Substitutions in a nanobody modelled against a Flexistipes phosphoesterase

The target was a phosphoesterase from Flexistipes, possibly a single domain of it: MRILIISDTHTDSIKKLPKKILAELSKADLVVHAGDYTDFRLYKELEEVAASFAGIKGNMDMQTEFQSVPDKMDFECGNYKIGISHGSGAPHNIISRLMYLHEATDIIIFGHTHSPAHEKVNGKTFINPGSLSQNRWRNDKTYAILEIDNGSYDLQIKNVEE

The starting nanobody, numbered sequentially along its chain like the target, was: QVQLVETGGGLVQAGGSLRLSCVASGGDTNFNNEGWFRQAPGKERDFVAGILVRFGITYYQDSVKGRFTISRDNAKNTVYLQMNSLKPEDTAVYYCKAFRSAGSGTGPAYEVWGRGTLVTVSS

A model of the two together, with the target as the first chain:
């Protein structure tokens, strides 16, 4: 199974996403968005074009239509228990909050910090795809490709400029 | 043309349980997403629970987490909502929704709603 993981897109249209993302959307079995779209039009466009879409909302997703969007998801894939949430709040204790929120998981996918991460803490794997938006802290736009087989996974965090 | 029919509503005392069913029929029933929404008197229709059919991914509104469970029987084209520990504030008309994405390769995106089933929780 091929999973495209994106986050912190901060745009209103799928056409404003980098061309590499448009190509990856067509290949993915599942598209995960870890929050901060921040326009609901982008949420709907992703839902419409993806083969399957798992979108959660972030702290900047304040439009009324986001009331129908969950703030976390937990599921099983390839014998992995996977949790998705944005990680809203202060960055310094984000890992502790994510562990509490997703106690019964093997892999936690999050966003918020705009910083790509692939870390193992207390037996749990933490994945942040980074941000597809430009910001004053980072010049790189990144996304993740997670490929899951039974009992194994492969993760690539990629820069759209490569 | 796809139709969704909800059943299983009724009157129940607080702390009780109900199981809602939503049967899909007529046309292409290969949905990507299905879910439950509810509308209390004088309020907007709110999300309750959803399922991504292909992967069995479930997700819930915070107020129902741990009390409600969404599930699907693919052979019967039926989605369920098991409602436990019911409270008076759960009183609403419950609607089933199904969605098919264009990215599944079988035509344009569409969504369809059921007619709703009333759940009344008495104190």

All structures and binding effects described here came from computation, and none was measured.

Mutant 1. The predicted affinity conferred by Phe55His trailed that of the parent sequence. In the parent, this CDR2 phenylalanine lay against the target's Met1, Leu30 and Ser52, all in strands, and the loop residue Asp29. With histidine, the complex could not be modelled reliably, so there were no new contacts to compare. A smaller, more polar ring may have been a poor match for the methionine and leucine side chains, and Phe55 stayed.

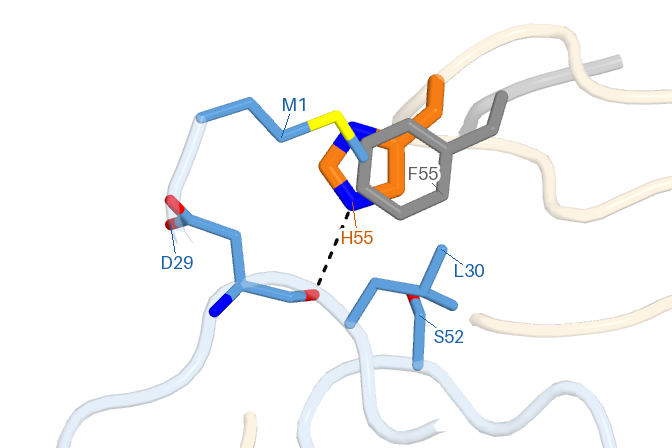
Phe55His near target Met1, Asp29, Leu30 and Ser52, with the old side chain in gray, the new one in orange and the target's residues in blue. These views use one predicted model apiece and draw its polar contacts as dashes; some don't hold up in repeat predictions, and the text doesn't count them.

Mutant 2. Computed affinity after Ser101Leu/Ser104Arg stood far below that of the parent sequence. Both positions are in CDR3. Ser101 had rested on the target's Glu48 and hydrogen-bonded to the backbone of Ala50, where a helix gives way to a loop, while Ser104 only grazed target Ala51. The mutant had no dependable placement on the target, and this pair alone could not show which substitution was responsible. Neither was carried forward here.

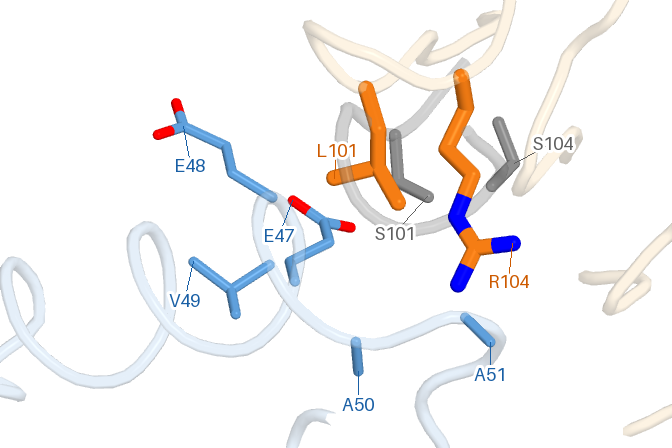
Ser101Leu/Ser104Arg beside the target stretch from Glu47 to Ala51.

Mutant 3. With Ser101Leu alone, predicted engagement of the target waned sharply. Again no trustworthy complex emerged, so the leucine was sufficient to produce a loss like that of the double mutant. Leucine has no hydroxyl to offer the backbone of target Ala50, and it brings a branched hydrocarbon into a spot that serine had occupied with very little bulk. Either difference could have mattered, and the serine was kept.

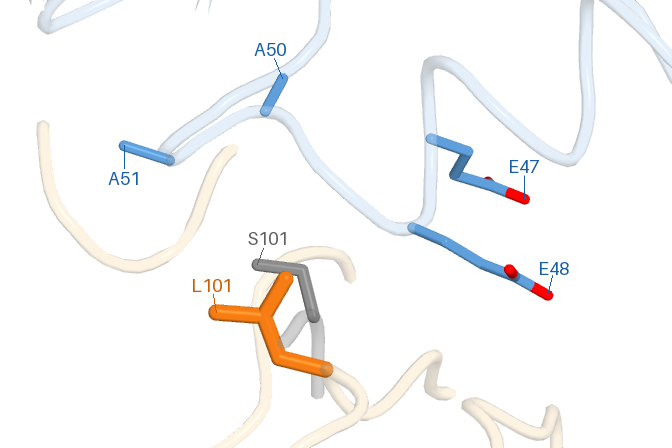
Ser101Leu with target Glu47, Glu48, Ala50 and Ala51.

Mutant 4. Predicted affinity for the Leu52Val/Ser104Arg mutant went up. In CDR2, Leu52 had packed against the target's strand residues Phe53 and Ala54, whereas the shorter valine only brushed target Ser52 and Phe53. In CDR3, Arg104 turned a marginal contact with target Ala51 into proper packing and reached Asp29 to form a salt bridge. Pairing a long, positive side chain with that carboxylate was a plausible source of the gain, but the substitutions came together and neither could be given the credit. Both entered the parent sequence.

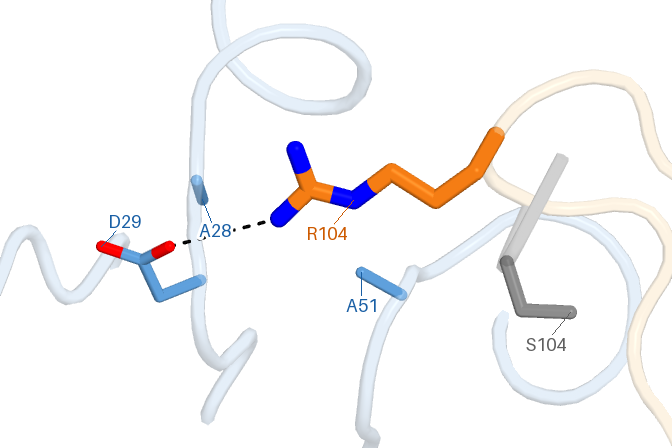
Ser104Arg with target Ala28, Asp29 and Ala51.

Mutant 5. Asn33Gln seemed, in the prediction, to enhance affinity. This CDR1 residue made only glancing contact with the target's Glu47 and Phe53, both before and after, so the contacts did not explain the improvement. Glutamine carries the same amide on a side chain one methylene longer, which may have suited a position at the limit of its reach. Gln33 was carried forward.

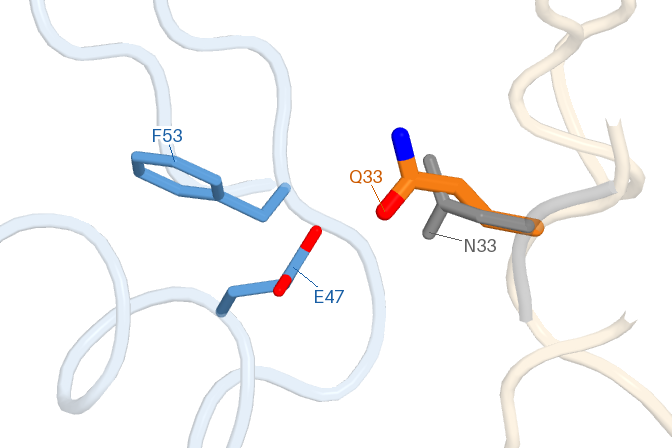
Asn33Gln with target Glu47 and Phe53.

Mutant 6. For Tyr59Trp, the prediction was enhanced binding. The CDR2 tyrosine had packed against the target's Pro70 and Met73, and tryptophan kept both partners. Its broader ring system probably covered these nonpolar side chains more fully. Elsewhere, the binder's Gln33 gained a hydrogen bond to target Glu47, so some of the benefit may have come from a small adjustment across the interface. Trp59 joined the parent sequence.

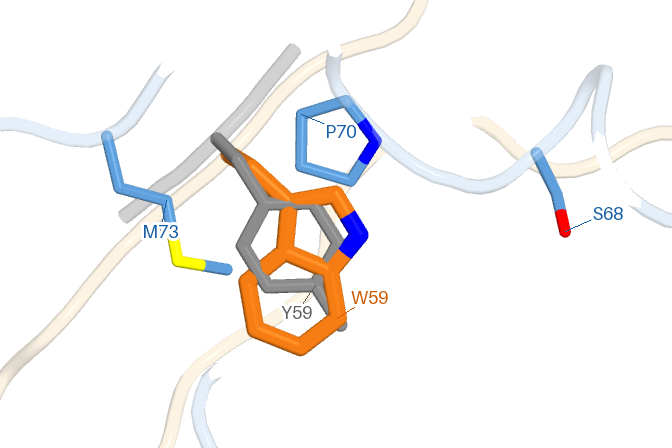
Tyr59Trp with target Ser68, Pro70 and Met73.

Mutant 7. The modelled affinity conferred by Ile57Thr/Ala102Ser fell far short of that of the parent sequence. Ile57, in CDR2, had sat against a hydrophobic patch formed by the target's Leu30, Met73 and Phe75. Ala102, in CDR3, had made a main-chain hydrogen bond with the main chain of target Glu48. The mutant could not be placed with confidence. Threonine would put a smaller, polar group on that patch, and serine might disturb the closely fitted loop, but the two effects were not separated. Both substitutions were dropped.

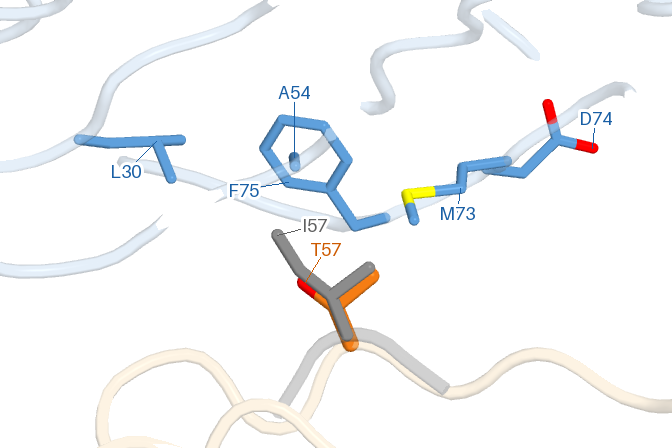
Ile57Thr with target Leu30, Ala54, Met73, Asp74 and Phe75.

Mutant 8. Predicted affinity after Arg54Lys stood below that of the parent sequence. The CDR2 arginine had packed against the target's Met1 and Asp29 and formed a salt bridge with the latter. Lysine kept the charge but lost the bridge and the packing, lying only at the fringe of target Asp29 and Ser52. Positive charge alone was apparently insufficient, and the reach and flat, multiply hydrogen-bonding guanidinium of arginine probably mattered. Arg54 remained.

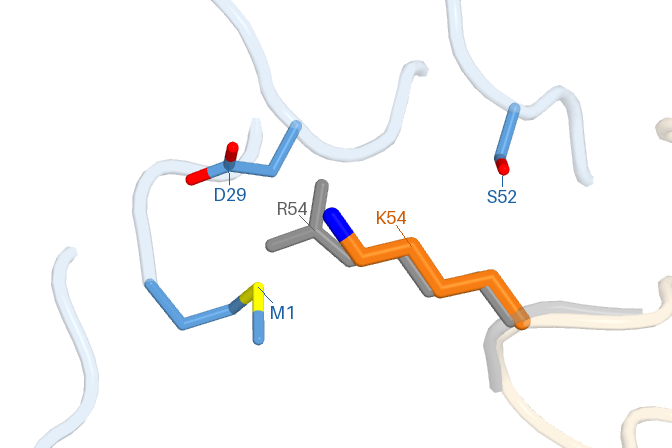
Arg54Lys with target Met1, Asp29 and Ser52.

Mutant 9. Modelled engagement of the target by the Asn32Ser mutant intensified. Asn32, in CDR1, had hydrogen-bonded to the backbone of target Ala51, and serine gave up that bond, keeping only slight contact. At the same time, the binder's Gly103 gained a main-chain hydrogen bond with target Val49. The smaller side chain may have let CDR3 settle more favorably against the end of the helix, a reminder that a lost bond can be repaid elsewhere. Ser32 was adopted.

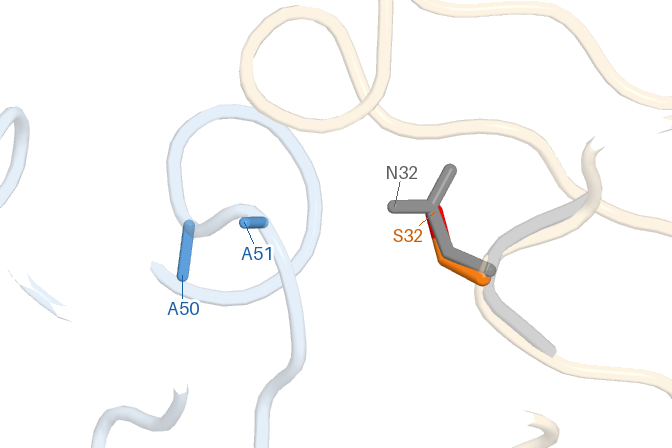
Asn32Ser with target Ala50 and Ala51.

Mutant 10. Predicted affinity for the Phe55Met mutant went down steeply. Methionine kept the contacts with target Met1 and Leu30, but exchanged those with Asp29 and Ser52 for Phe75 and Cys77. The flexible side chain thus found hydrophobic partners, though in a different arrangement from the ring. Hydrophobicity alone evidently did not satisfy this site, and shape probably counted too. The parent sequence was unchanged.

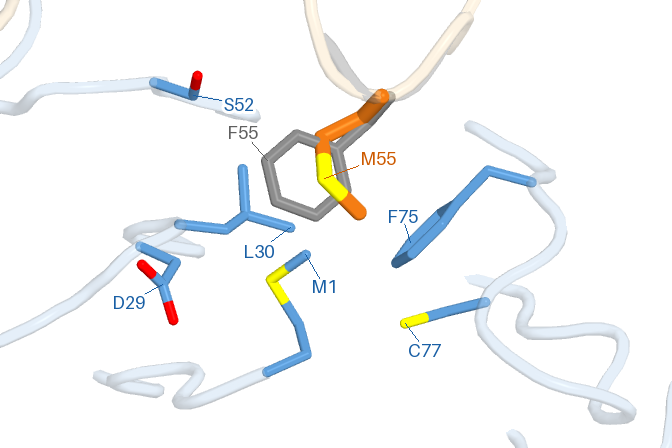
Phe55Met with target Met1, Asp29, Leu30, Ser52, Phe75 and Cys77.

Mutant 11. Ser101Tyr appeared to diminish the computed affinity greatly. By this stage Ser101 was hydrogen-bonding to the backbone of both Ala50 and Ala51 on the target, while still resting on Glu48. No reliable complex was obtained with tyrosine. It does have a hydroxyl, but at the far end of a large ring, presumably too distant to stand in for that of serine. Together with the leucine result, this suggested a site with little room, and Ser101 stayed.

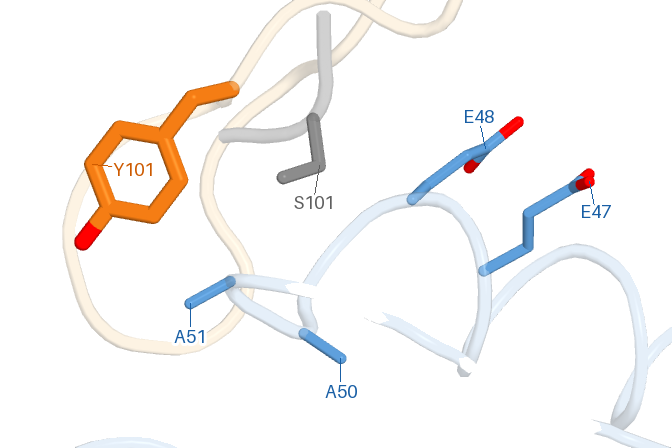
Ser101Tyr with target Glu47, Glu48, Ala50 and Ala51.

Mutant 12. The prediction for Phe55Tyr was much reduced binding. Tyrosine packed against the same target residues as phenylalanine: Met1, Asp29, Leu30 and Ser52. The visible change was next door, where the binder's Arg54 lost both its packing and its salt bridge with Asp29. Accommodating the added hydroxyl may have disturbed that pairing, so even a conservative substitution had to be judged by its effect on neighbors. Tyrosine was not kept.

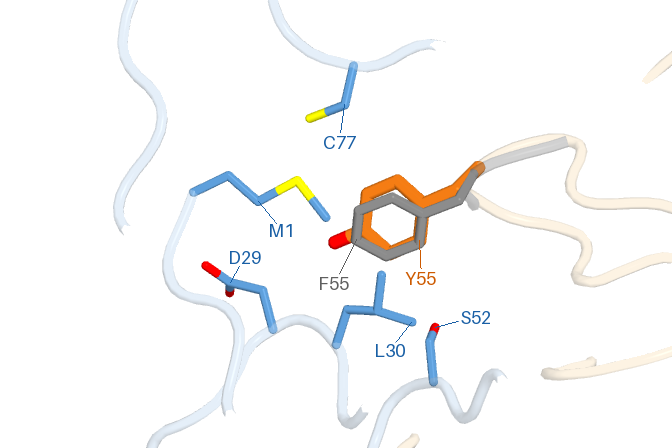
Phe55Tyr with target Met1, Asp29, Leu30, Ser52 and Cys77.

Mutant 13. The expected affinity conferred by Ser101Lys trailed that of the parent sequence by a wide margin. Lysine lay against target Ala50 and Ala51 without hydrogen-bonding to their backbone, and it no longer packed against Glu48. The binder's Gly103 also lost its main-chain bond to target Val49. Although the target's Glu47 and Glu48 were nearby, the new charge found no salt bridge. As with leucine and tyrosine, a larger side chain seemed incompatible with the close fit of CDR3, and serine was retained.

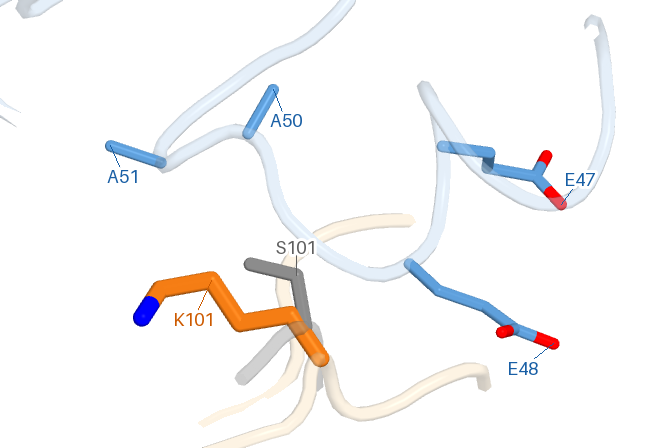
Ser101Lys with target Glu47, Glu48, Ala50 and Ala51.

Mutant 14. Computed affinity after Phe55Val/Phe99Leu stood about level with that of the parent sequence. Val55 packed against target Leu30 and Phe75, giving up Met1, Asp29 and Ser52. In CDR3, Phe99 had covered target Glu47 and Glu48, while leucine reached only Glu47. The binder's Arg54 lost its packing on Asp29, and Ile57 its contact with Leu30. Against these losses, Arg104 regained packing on target Ala51, and the binder's Glu111 formed a salt bridge with target Lys44, though it also approached the like-charged Glu47. The changes may have offset one another, but neither substitution was tested alone. With no clear gain, the parent was kept.

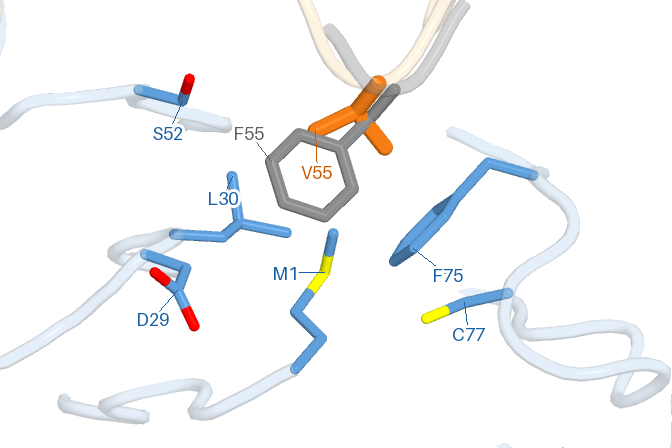
Phe55Val with target Met1, Asp29, Leu30, Ser52, Phe75 and Cys77.

Mutant 15. Predicted engagement of the target by the Phe55Leu mutant waned markedly. Leucine held on to target Met1 and Leu30 but not Asp29 or Ser52, and the binder's Gln33 lost its hydrogen bond to target Glu47. Incomplete coverage of the site may have contributed. It could not be the whole explanation, since the still smaller valine had been tolerated alongside Leu99. Phe55 was retained.

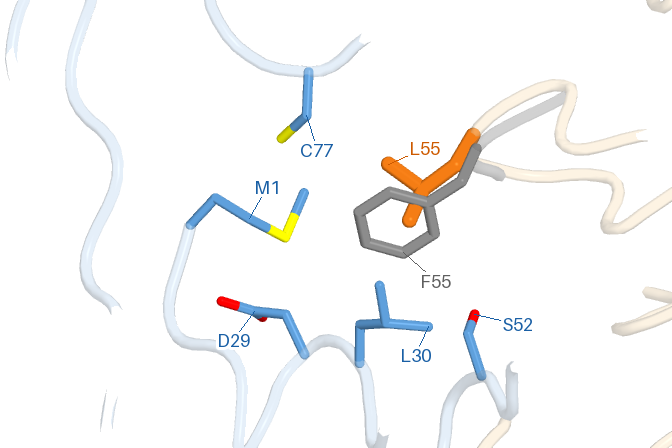
Phe55Leu with target Met1, Asp29, Leu30, Ser52 and Cys77.

The best design overall was mutant 9, carrying Asn32Ser/Asn33Gln/Leu52Val/Tyr59Trp/Ser104Arg. It had a confidently modelled interface and was predicted to bind far better than the starting nanobody. Its sequence was: QVQLVETGGGLVQAGGSLRLSCVASGGDTNFSQEGWFRQAPGKERDFVAGIVVRFGITWYQDSVKGRFTISRDNAKNTVYLQMNSLKPEDTAVYYCKAFRSAGRGTGPAYEVWGRGTLVTVSS

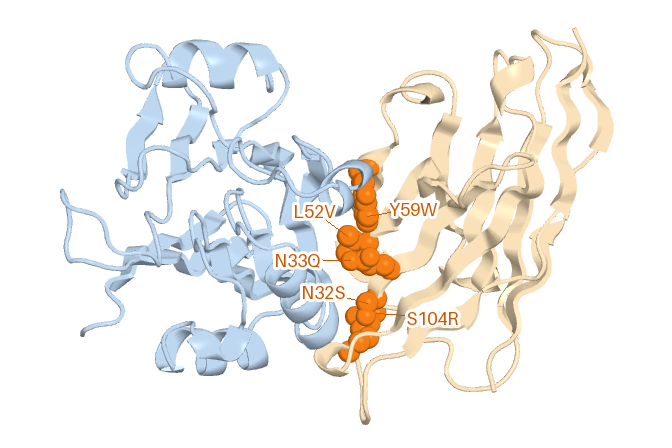
The whole final complex, with the target in pale blue, the binder in pale orange and the side chains that differ from the start as orange spheres.

On the target's strands and adjoining loops, the predictions favored a well-fitted, largely hydrophobic CDR2. Phe55 covered target Met1, Asp29, Leu30 and Ser52, and Ile57 lay on Leu30, Met73 and Phe75. Position 59 preferred the large ring of tryptophan, which packed against target Pro70 and Met73 and, in the final model, hydrogen-bonded to the backbone of Ser68, a residue also contacted by the binder's framework Phe47. Target Asp29 was better served by arginine than by lysine at position 54.

Around the target's helix end, from Glu47 to Ala51, the predictions favored small residues and backbone hydrogen bonds, supplied by the binder's Ser101, Ala102 and Gly103, with Phe99 and Ala109 packing alongside. In CDR1, they favored a small serine at 32 and a glutamine at 33 long enough to reach target Glu47. Val52 and Arg104 were supported only as a pair, and the Arg104 salt bridge did not persist in the final model.

The changes to avoid, by these predictions, were larger side chains at binder position 101, the Ile57Thr/Ala102Ser combination, and anything that broke the salt bridge between Arg54 and target Asp29. Every single replacement tried for Phe55 also fared worse, and valine held level only in company with Leu99, so phenylalanine remained the best-supported choice there.